Fitting a nanobody to an archaeal AsnC family regulator

The site on this protein, an archaeal transcriptional regulator of the AsnC family, mixes two kinds of chemistry. Isoleucines and a valine from a helix and a neighbouring strand lie among asparagines, an aspartate and lysines, so a binder has to cover hydrocarbon while accommodating polar groups close by. Every structure here was computed, and every statement about binding rests on a prediction of the interface, not on an experiment.

The target sequence: MRALCLITVKPGKVDTVVQILKKKRKIVKQVMVVTGRADISVLLQGGIDDINNMVIDFKKIKDIVTTETLIEVEVNLGW

The starting nanobody: DVQLQASGGGSVQAGGSLRLSCVASQNIEDALSLGWYRQVPGSQRERVALILLDVIDYAGSVEGRFTISRDNAKNSIYLQMNNLKPEDSAVYYCRAAYDDDYWGQGTQVTVSS

Computed backbone of the complex, before any changes:
């Protein structure tokens, strides 16, 4: 399954947090620095336990202020 | 710090049903995830059912027989276990994750042939 995690960080801490996130290569598949409501967008891929545990781990990173997790759902539309 | 109190375990014959309950000391509406895990002595704790935000996932061995549910007003998490088998015998632990993991004390389920 895939999830998108939107992360806000302490001022000046984007590079520090990005380096930490890029080390988690088993579950973290993409890290993007973004504008708007969040500072970093993270693509997670794995089993539900792996994603759950990774999001909990993100909340323990010192320079992360907030996280918002969006879970991909399969849509079977006839378009 | 979140306290979780698990209950509802017991002994039942194969084919029977049990309903586990877990009461949290904090608002479960705020939790990232809520789940039930089980452990047989000498083995690692394994996932039975997990609610991650709006997504529910079951272990393949219990899918179609077990149902996880929640009641936010009662700060409670439930596991309805139907068509129980001897291999379902274990200590069942509830889990609530917020900024960290919190676990209940466990409740024993014993299914006899």
């Amino acid at each position: 399954m895939r999830a998108l995690c939107l992360i806000t960080v302490k001022p000046g801490k984007v590079d520090t947090v990005v380096q930490i996130l890029k080390k988690k290569r088993k579950i973290v598949k993409q890290v993007m620095v973004v504008t708007g409501r969040a500072d970093i967008s993270v693509l997670l891929q794995g089993g539900i336990d792996d994603i759950n545990n990774m999001v909990i781990d993100f909340k323990k990173i010192k320079d992360i202020v907030t996280t918002e997790t969006l879970i991909e759902v399969e849509v079977n539309l006839g378009w | 710090d979140v306290q979780l109190q698990a209950s509802g375990g017991g002994s039942v014959q194969a084919g029977g049903s049990l309903r586990l309950s877990c009461v949290a000391s904090q608002n479960i509406e705020d939790a990232l995830s809520l789940g039930w895990y089980r452990q047989v002595p000498g083995s690692q704790r394994e996932r039975v059912a997990l609610i991650l935000l709006d997504v529910i996932d079951y272990a393949g061995s219990v899918e179609g027989r077990f149902t996880i549910s929640r009641d936010n007003a009662k700060n409670s998490i439930y596991l309805q276990m139907n068509n129980l088998k001897p291999e379902d015998s274990a200590v069942y632990y509830c889990r609530a994750a917020y900024d960290d993991d919190y676990w209940g004390q466990g409740t024993q389920v014993t299914v006899s042939s």

Residues are numbered sequentially along each chain, not by an antibody scheme. Mutations always refer to the nanobody, and each design was built on and compared with the best one so far, the template.

The first design was Leu52His, in CDR2, where the leucine lay against target Ile48, Ile51, Asn52 and Ile71. It was predicted to destabilize the complex severely. No reliable binding pose emerged, probably because a polar imidazole is a poor partner for three isoleucines.

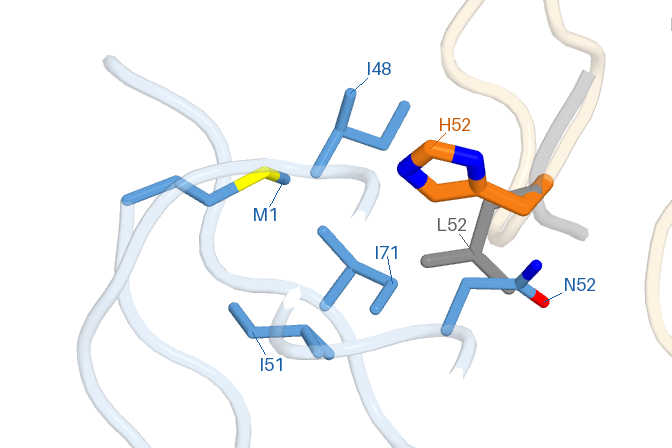
Leu52His laid onto the template's pose near target Met1, Ile48, Ile51, Asn52 and Ile71, with the old side chain gray, the new one orange and target residues blue. Each close-up shows one of several predicted models, with close polar atoms joined by dashes; the description keeps to bonds found in a majority of the models.

Ser33Gly removed a CDR1 hydroxyl that hydrogen-bonded to target Asn52. Predicted stability was essentially unchanged, and the serine stayed. Glycine only grazed Asn52, but the nanobody's Leu32 reached that residue and its Arg95 formed a salt bridge with target Asp49. The hydrogen bond seemed dispensable, perhaps because other contacts compensated.

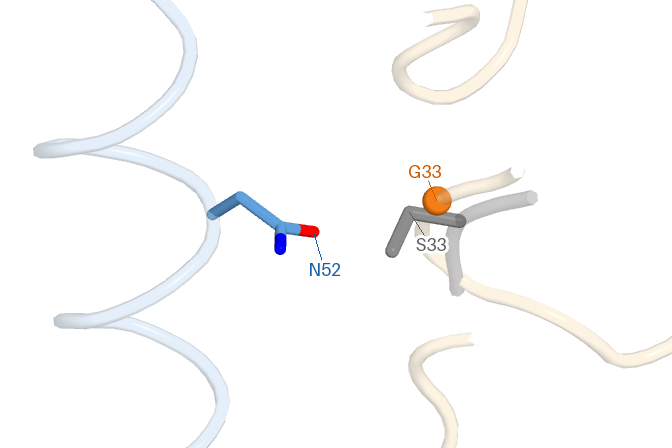
Ser33Gly beside target Asn52.

Tyr98Phe altered a CDR3 residue that only brushed target Lys59. The mutation was predicted to stabilize the complex and entered the template. Phenylalanine made the same marginal contact, so the contacts do not explain the gain.

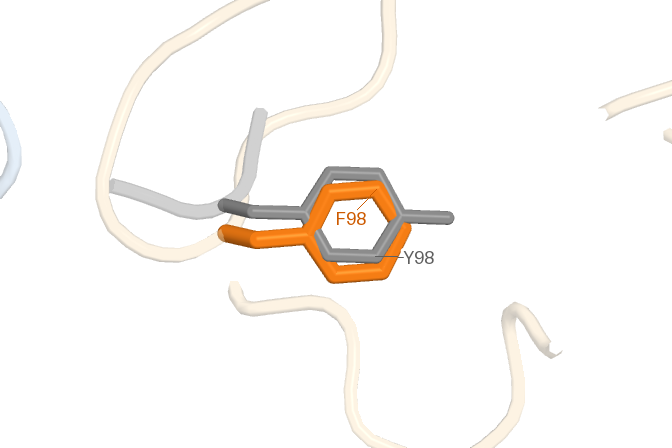
Tyr98Phe, with no target residue near enough to be drawn.

Leu52Tyr put a phenol in place of the leucine facing target Ile48, Ile51, Asn52 and Ile71. A large predicted destabilization followed. The model found no convincing pose, suggesting that the extra length or the hydroxyl was hard to accommodate there.

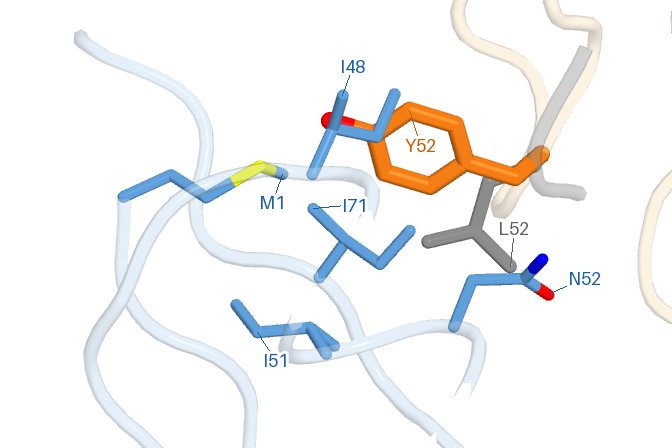
Leu52Tyr laid onto the template's pose near target Met1, Ile48, Ile51, Asn52 and Ile71.

Leu32Phe enlarged a CDR1 side chain whose only partner was target Val55. This was predicted to stabilize the complex and was carried forward. The ring kept Val55 and added target Asn52, Lys59 and Thr69. A broad, flat side chain probably covered more of the helix, including the hydrocarbon stem of the lysine.

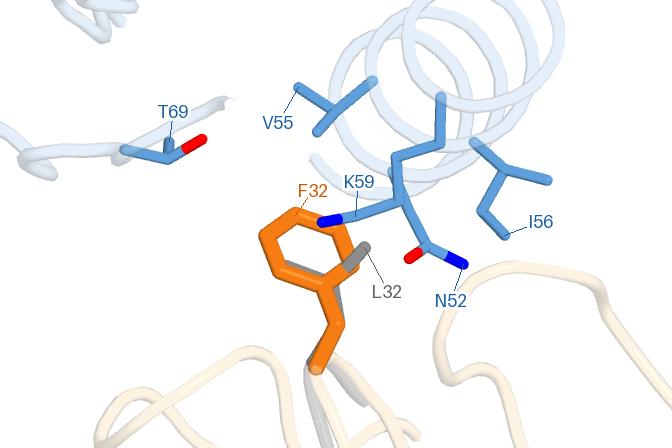
Leu32Phe with target Asn52, Val55, Ile56, Lys59 and Thr69.

Ser33Gln exchanged the serine bonded to target Asn52 for a longer polar residue. In the prediction it strongly destabilized the complex, leaving no dependable pose. Since glycine had been tolerated, lack of room is a likelier cause than loss of the serine's hydrogen bond.

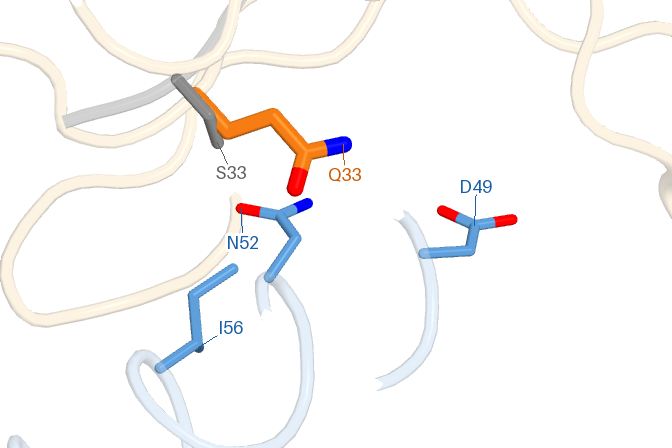
Ser33Gln laid onto the template's pose near target Asp49, Asn52 and Ile56.

Leu52Phe + Leu53Val + Asp54Gly + Asp57Phe remodelled CDR2. In the template, Leu52 touched target Ile48, Asn52 and Ile71, Leu53 touched Thr69 and Ile71, Asp54 had no lasting partner, and Asp57 lay against Ile48. Together the mutations were predicted to stabilize the complex, and all four joined the template.

Phe52 now contacted target Ile48, Ile51, Asn52, Thr69 and Ile71, while Phe57 spanned Met1, Ile48 and Ile71. Val53 kept only Ile71, and Gly54 had no steady contact. Elsewhere, Phe32 traded target Asn52 and Thr69 for Ile56, and framework Tyr37 moved its hydrogen bond from target Asp49 to Asn52. Fuller coverage of the nonpolar patch is a plausible reason, though this design alone could not assign credit to any one mutation.

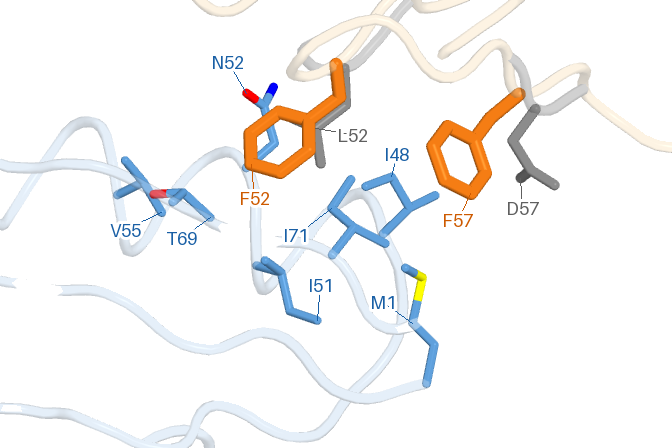
Leu52Phe and Asp57Phe with target Met1, Ile48, Ile51, Asn52, Val55, Thr69 and Ile71.

Val53Trp replaced the small residue resting on target Ile71 with an indole. The complex was predicted to be much less stable. Tryptophan did reach target Val55 and Thr69 as well as Ile71, but the nanobody's Leu50 lost target Ile48 and Tyr37 switched back to Asp49. The bulky ring may have gained its own contacts by shifting the rest of the interface.

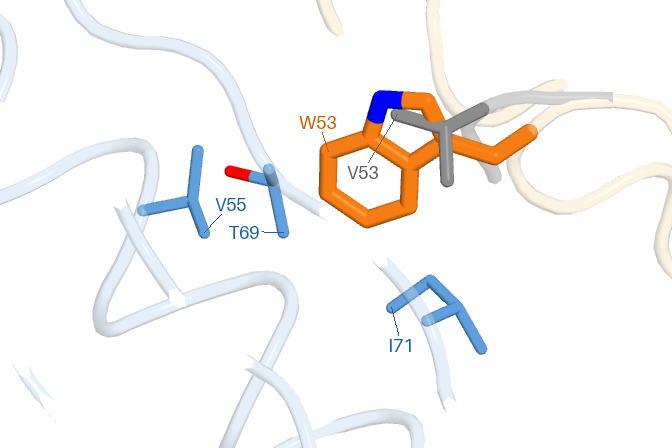
Val53Trp with target Val55, Thr69 and Ile71.

Phe57Ile substituted a branched aliphatic residue for the ring covering target Met1, Ile48 and Ile71. The prediction was a sharp destabilization. Isoleucine retained only Ile48, while Leu50 lost that target residue and Phe52 lost Thr69. Nonpolar character alone was apparently not enough without the ring's reach.

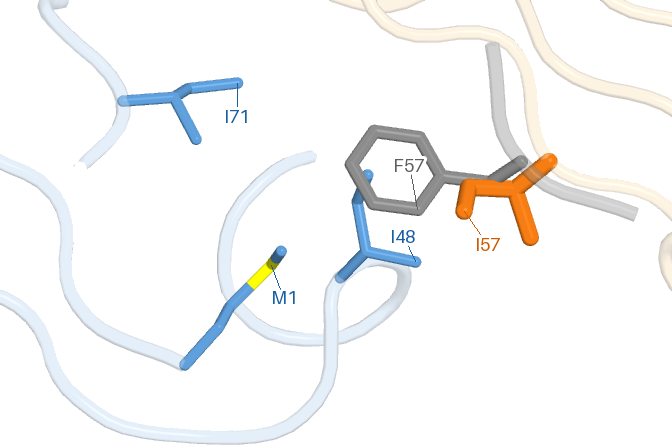
Phe57Ile with target Met1, Ile48 and Ile71.

Phe52Leu restored the original residue where phenylalanine touched target Ile48, Ile51, Asn52, Thr69 and Ile71. The reversion was predicted to destabilize the complex. Leucine held only Asn52 and Ile71, and the nanobody's Leu50 and Val55 lost target Ile48 and Ile71, respectively. This isolated a contribution from Phe52 in the remodelled loop, most likely through filling the space more completely.

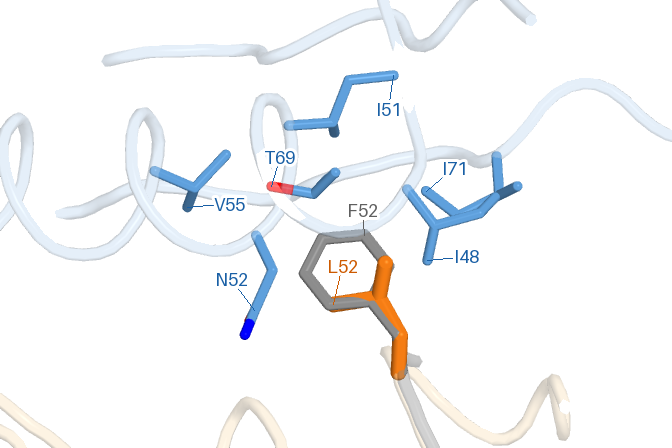
Phe52Leu with target Ile48, Ile51, Asn52, Val55, Thr69 and Ile71.

Leu50Asn introduced an amide where the leucine sat against target Ile48 and Asn52. Predicted stability fell steeply, and no pose could be assigned with confidence. The two residues are similar in size, which points to polarity next to Ile48 as the problem.

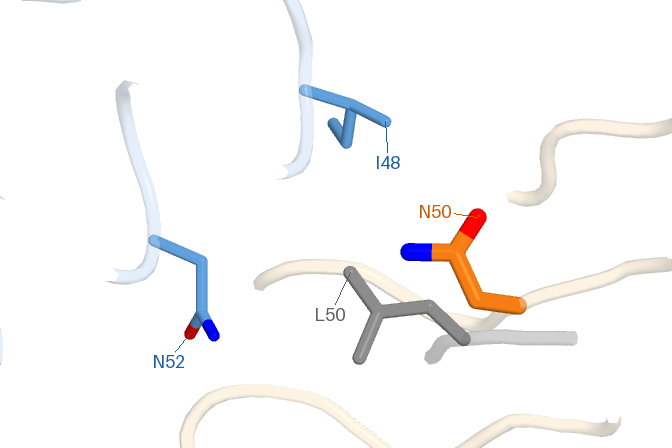
Leu50Asn with target Ile48 and Asn52.

Phe52Tyr added a single hydroxyl to the ring set among target Ile48, Ile51, Asn52, Thr69 and Ile71. That addition was predicted to destabilize the complex greatly. Tyrosine kept all those partners except Thr69, and the nanobody's Val55 lost target Ile71. Such modest changes hardly account for the size of the effect, but the cost of burying a polar group would fit this and the earlier histidine and tyrosine results.

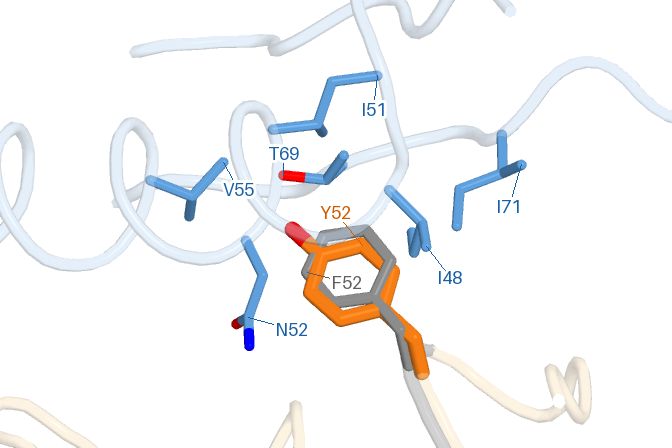
Phe52Tyr with target Ile48, Ile51, Asn52, Val55, Thr69 and Ile71.

Leu50Pro placed a proline at the position touching target Ile48 and Asn52. The modelled complex was markedly destabilized. Proline made no consistent target contact, and the salt bridge from framework Arg47 to target Asp49 disappeared. Like asparagine, it probably failed to supply the leucine's nonpolar packing, and it may also have distorted the backbone.

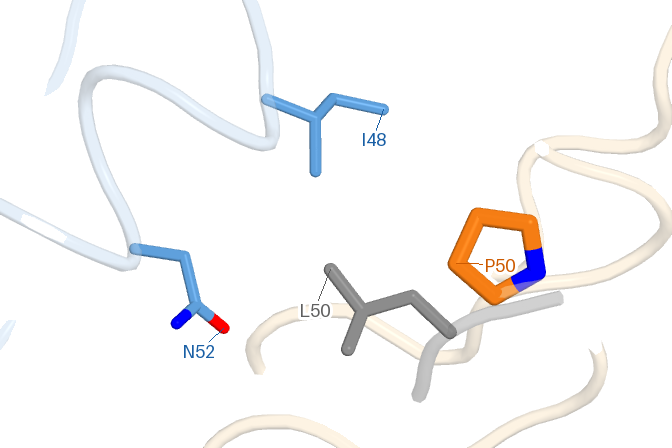
Leu50Pro with target Ile48 and Asn52.

Phe57Glu brought a carboxylate to the position spanning target Met1, Ile48 and Ile71. It was predicted to destabilize the complex, though less than isoleucine had. Glutamate likewise kept only Ile48. The shared loss of Met1 and Ile71 suggests that the missing ring mattered more than charge, although the contacts leave it unclear why isoleucine fared worse.

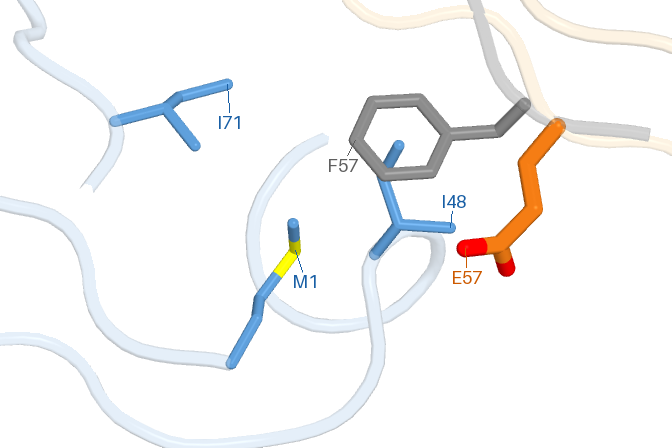
Phe57Glu with target Met1, Ile48 and Ile71.

Phe32Met offered a flexible chain in place of the ring lying on target Val55, Ile56 and Lys59. The calculation indicated a less stable complex. Methionine kept Val55 and Ile56 but missed Lys59, and Tyr37 lost its hydrogen bond to target Asn52. Leucine had also missed Lys59, so the ring's breadth seems to have been useful.

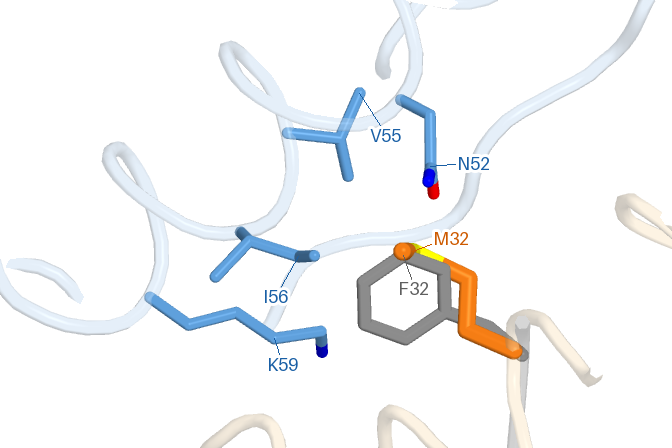
Phe32Met with target Asn52, Val55, Ile56 and Lys59.

Ser33Glu + Phe52Ser + Phe57Lys + Asp99Trp changed the serine bonded to target Asn52, both CDR2 rings on the patch around target Ile48 and Ile71, and an aspartate that grazed target Lys59. The combination was predicted to destabilize the complex drastically and yielded no credible pose. No single mutation can be blamed, though losing both rings and lengthening residue 33 each ran against earlier results.

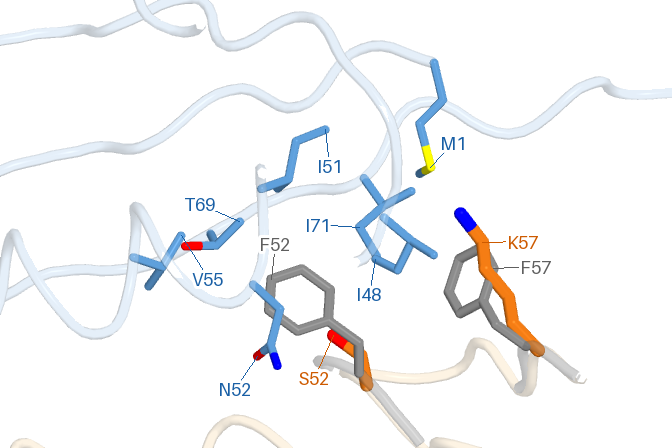
Phe52Ser and Phe57Lys laid onto the template's pose near target Met1, Ile48, Ile51, Asn52, Val55, Thr69 and Ile71.

Asp99Arg reversed the charge of the CDR3 residue in glancing contact with target Lys59. It was predicted neither to stabilize nor to destabilize the complex appreciably, and the template was retained. Arginine was just as loosely engaged, suggesting that charge mattered little at this edge of the interface.

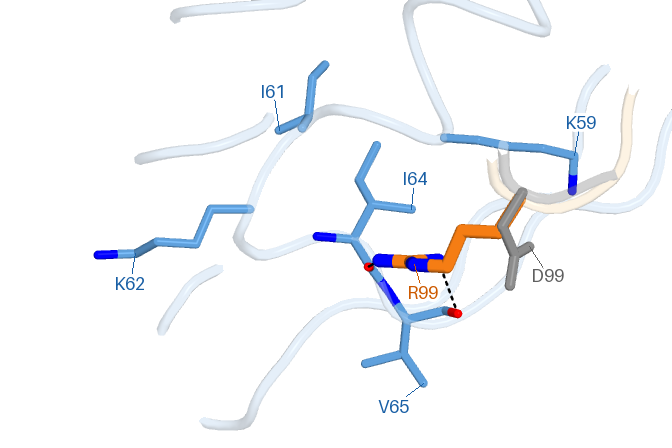
Asp99Arg with target Lys59, Ile61, Lys62, Ile64 and Val65.

The best design overall was therefore Leu32Phe + Leu52Phe + Leu53Val + Asp54Gly + Asp57Phe + Tyr98Phe. It was predicted to form a far more stable complex than the starting nanobody, with a confidently modelled interface.

Its sequence: DVQLQASGGGSVQAGGSLRLSCVASQNIEDAFSLGWYRQVPGSQRERVALIFVGVIFYAGSVEGRFTISRDNAKNSIYLQMNNLKPEDSAVYYCRAAFDDDYWGQGTQVTVSS

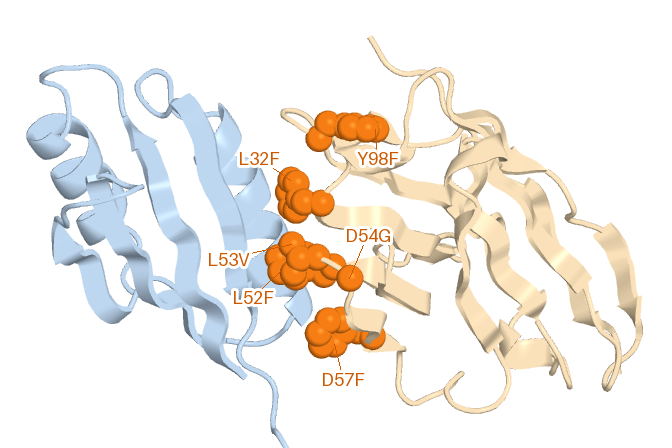
The whole final complex, with the target pale blue, the nanobody pale orange and side chains that differ from the start as orange spheres.

For this target, the predictions favor nonpolar coverage of Met1, Ile48, Ile51 and Ile71, supplied by phenylalanines at nanobody positions 52 and 57 and supported by Leu50. They favor another phenylalanine at 32, across target Val55, Ile56 and Lys59, a small residue at 33 and a modest one such as valine at 53. Phe98 was preferred to tyrosine for no evident reason, while position 99 accepted either charge.

Around that core, the model paired the nanobody's Ser33 and Tyr37 with target Asn52, Arg47 with Asp49, Arg95 with Asn53 and Asp101 with Lys60, although of these only Ser33 was varied. The predictions argue against polar groups at 50 and 52, even one hydroxyl on the ring, as well as proline at 50, a long side chain at 33, tryptophan at 53, and giving up the rings at 32, 52 or 57.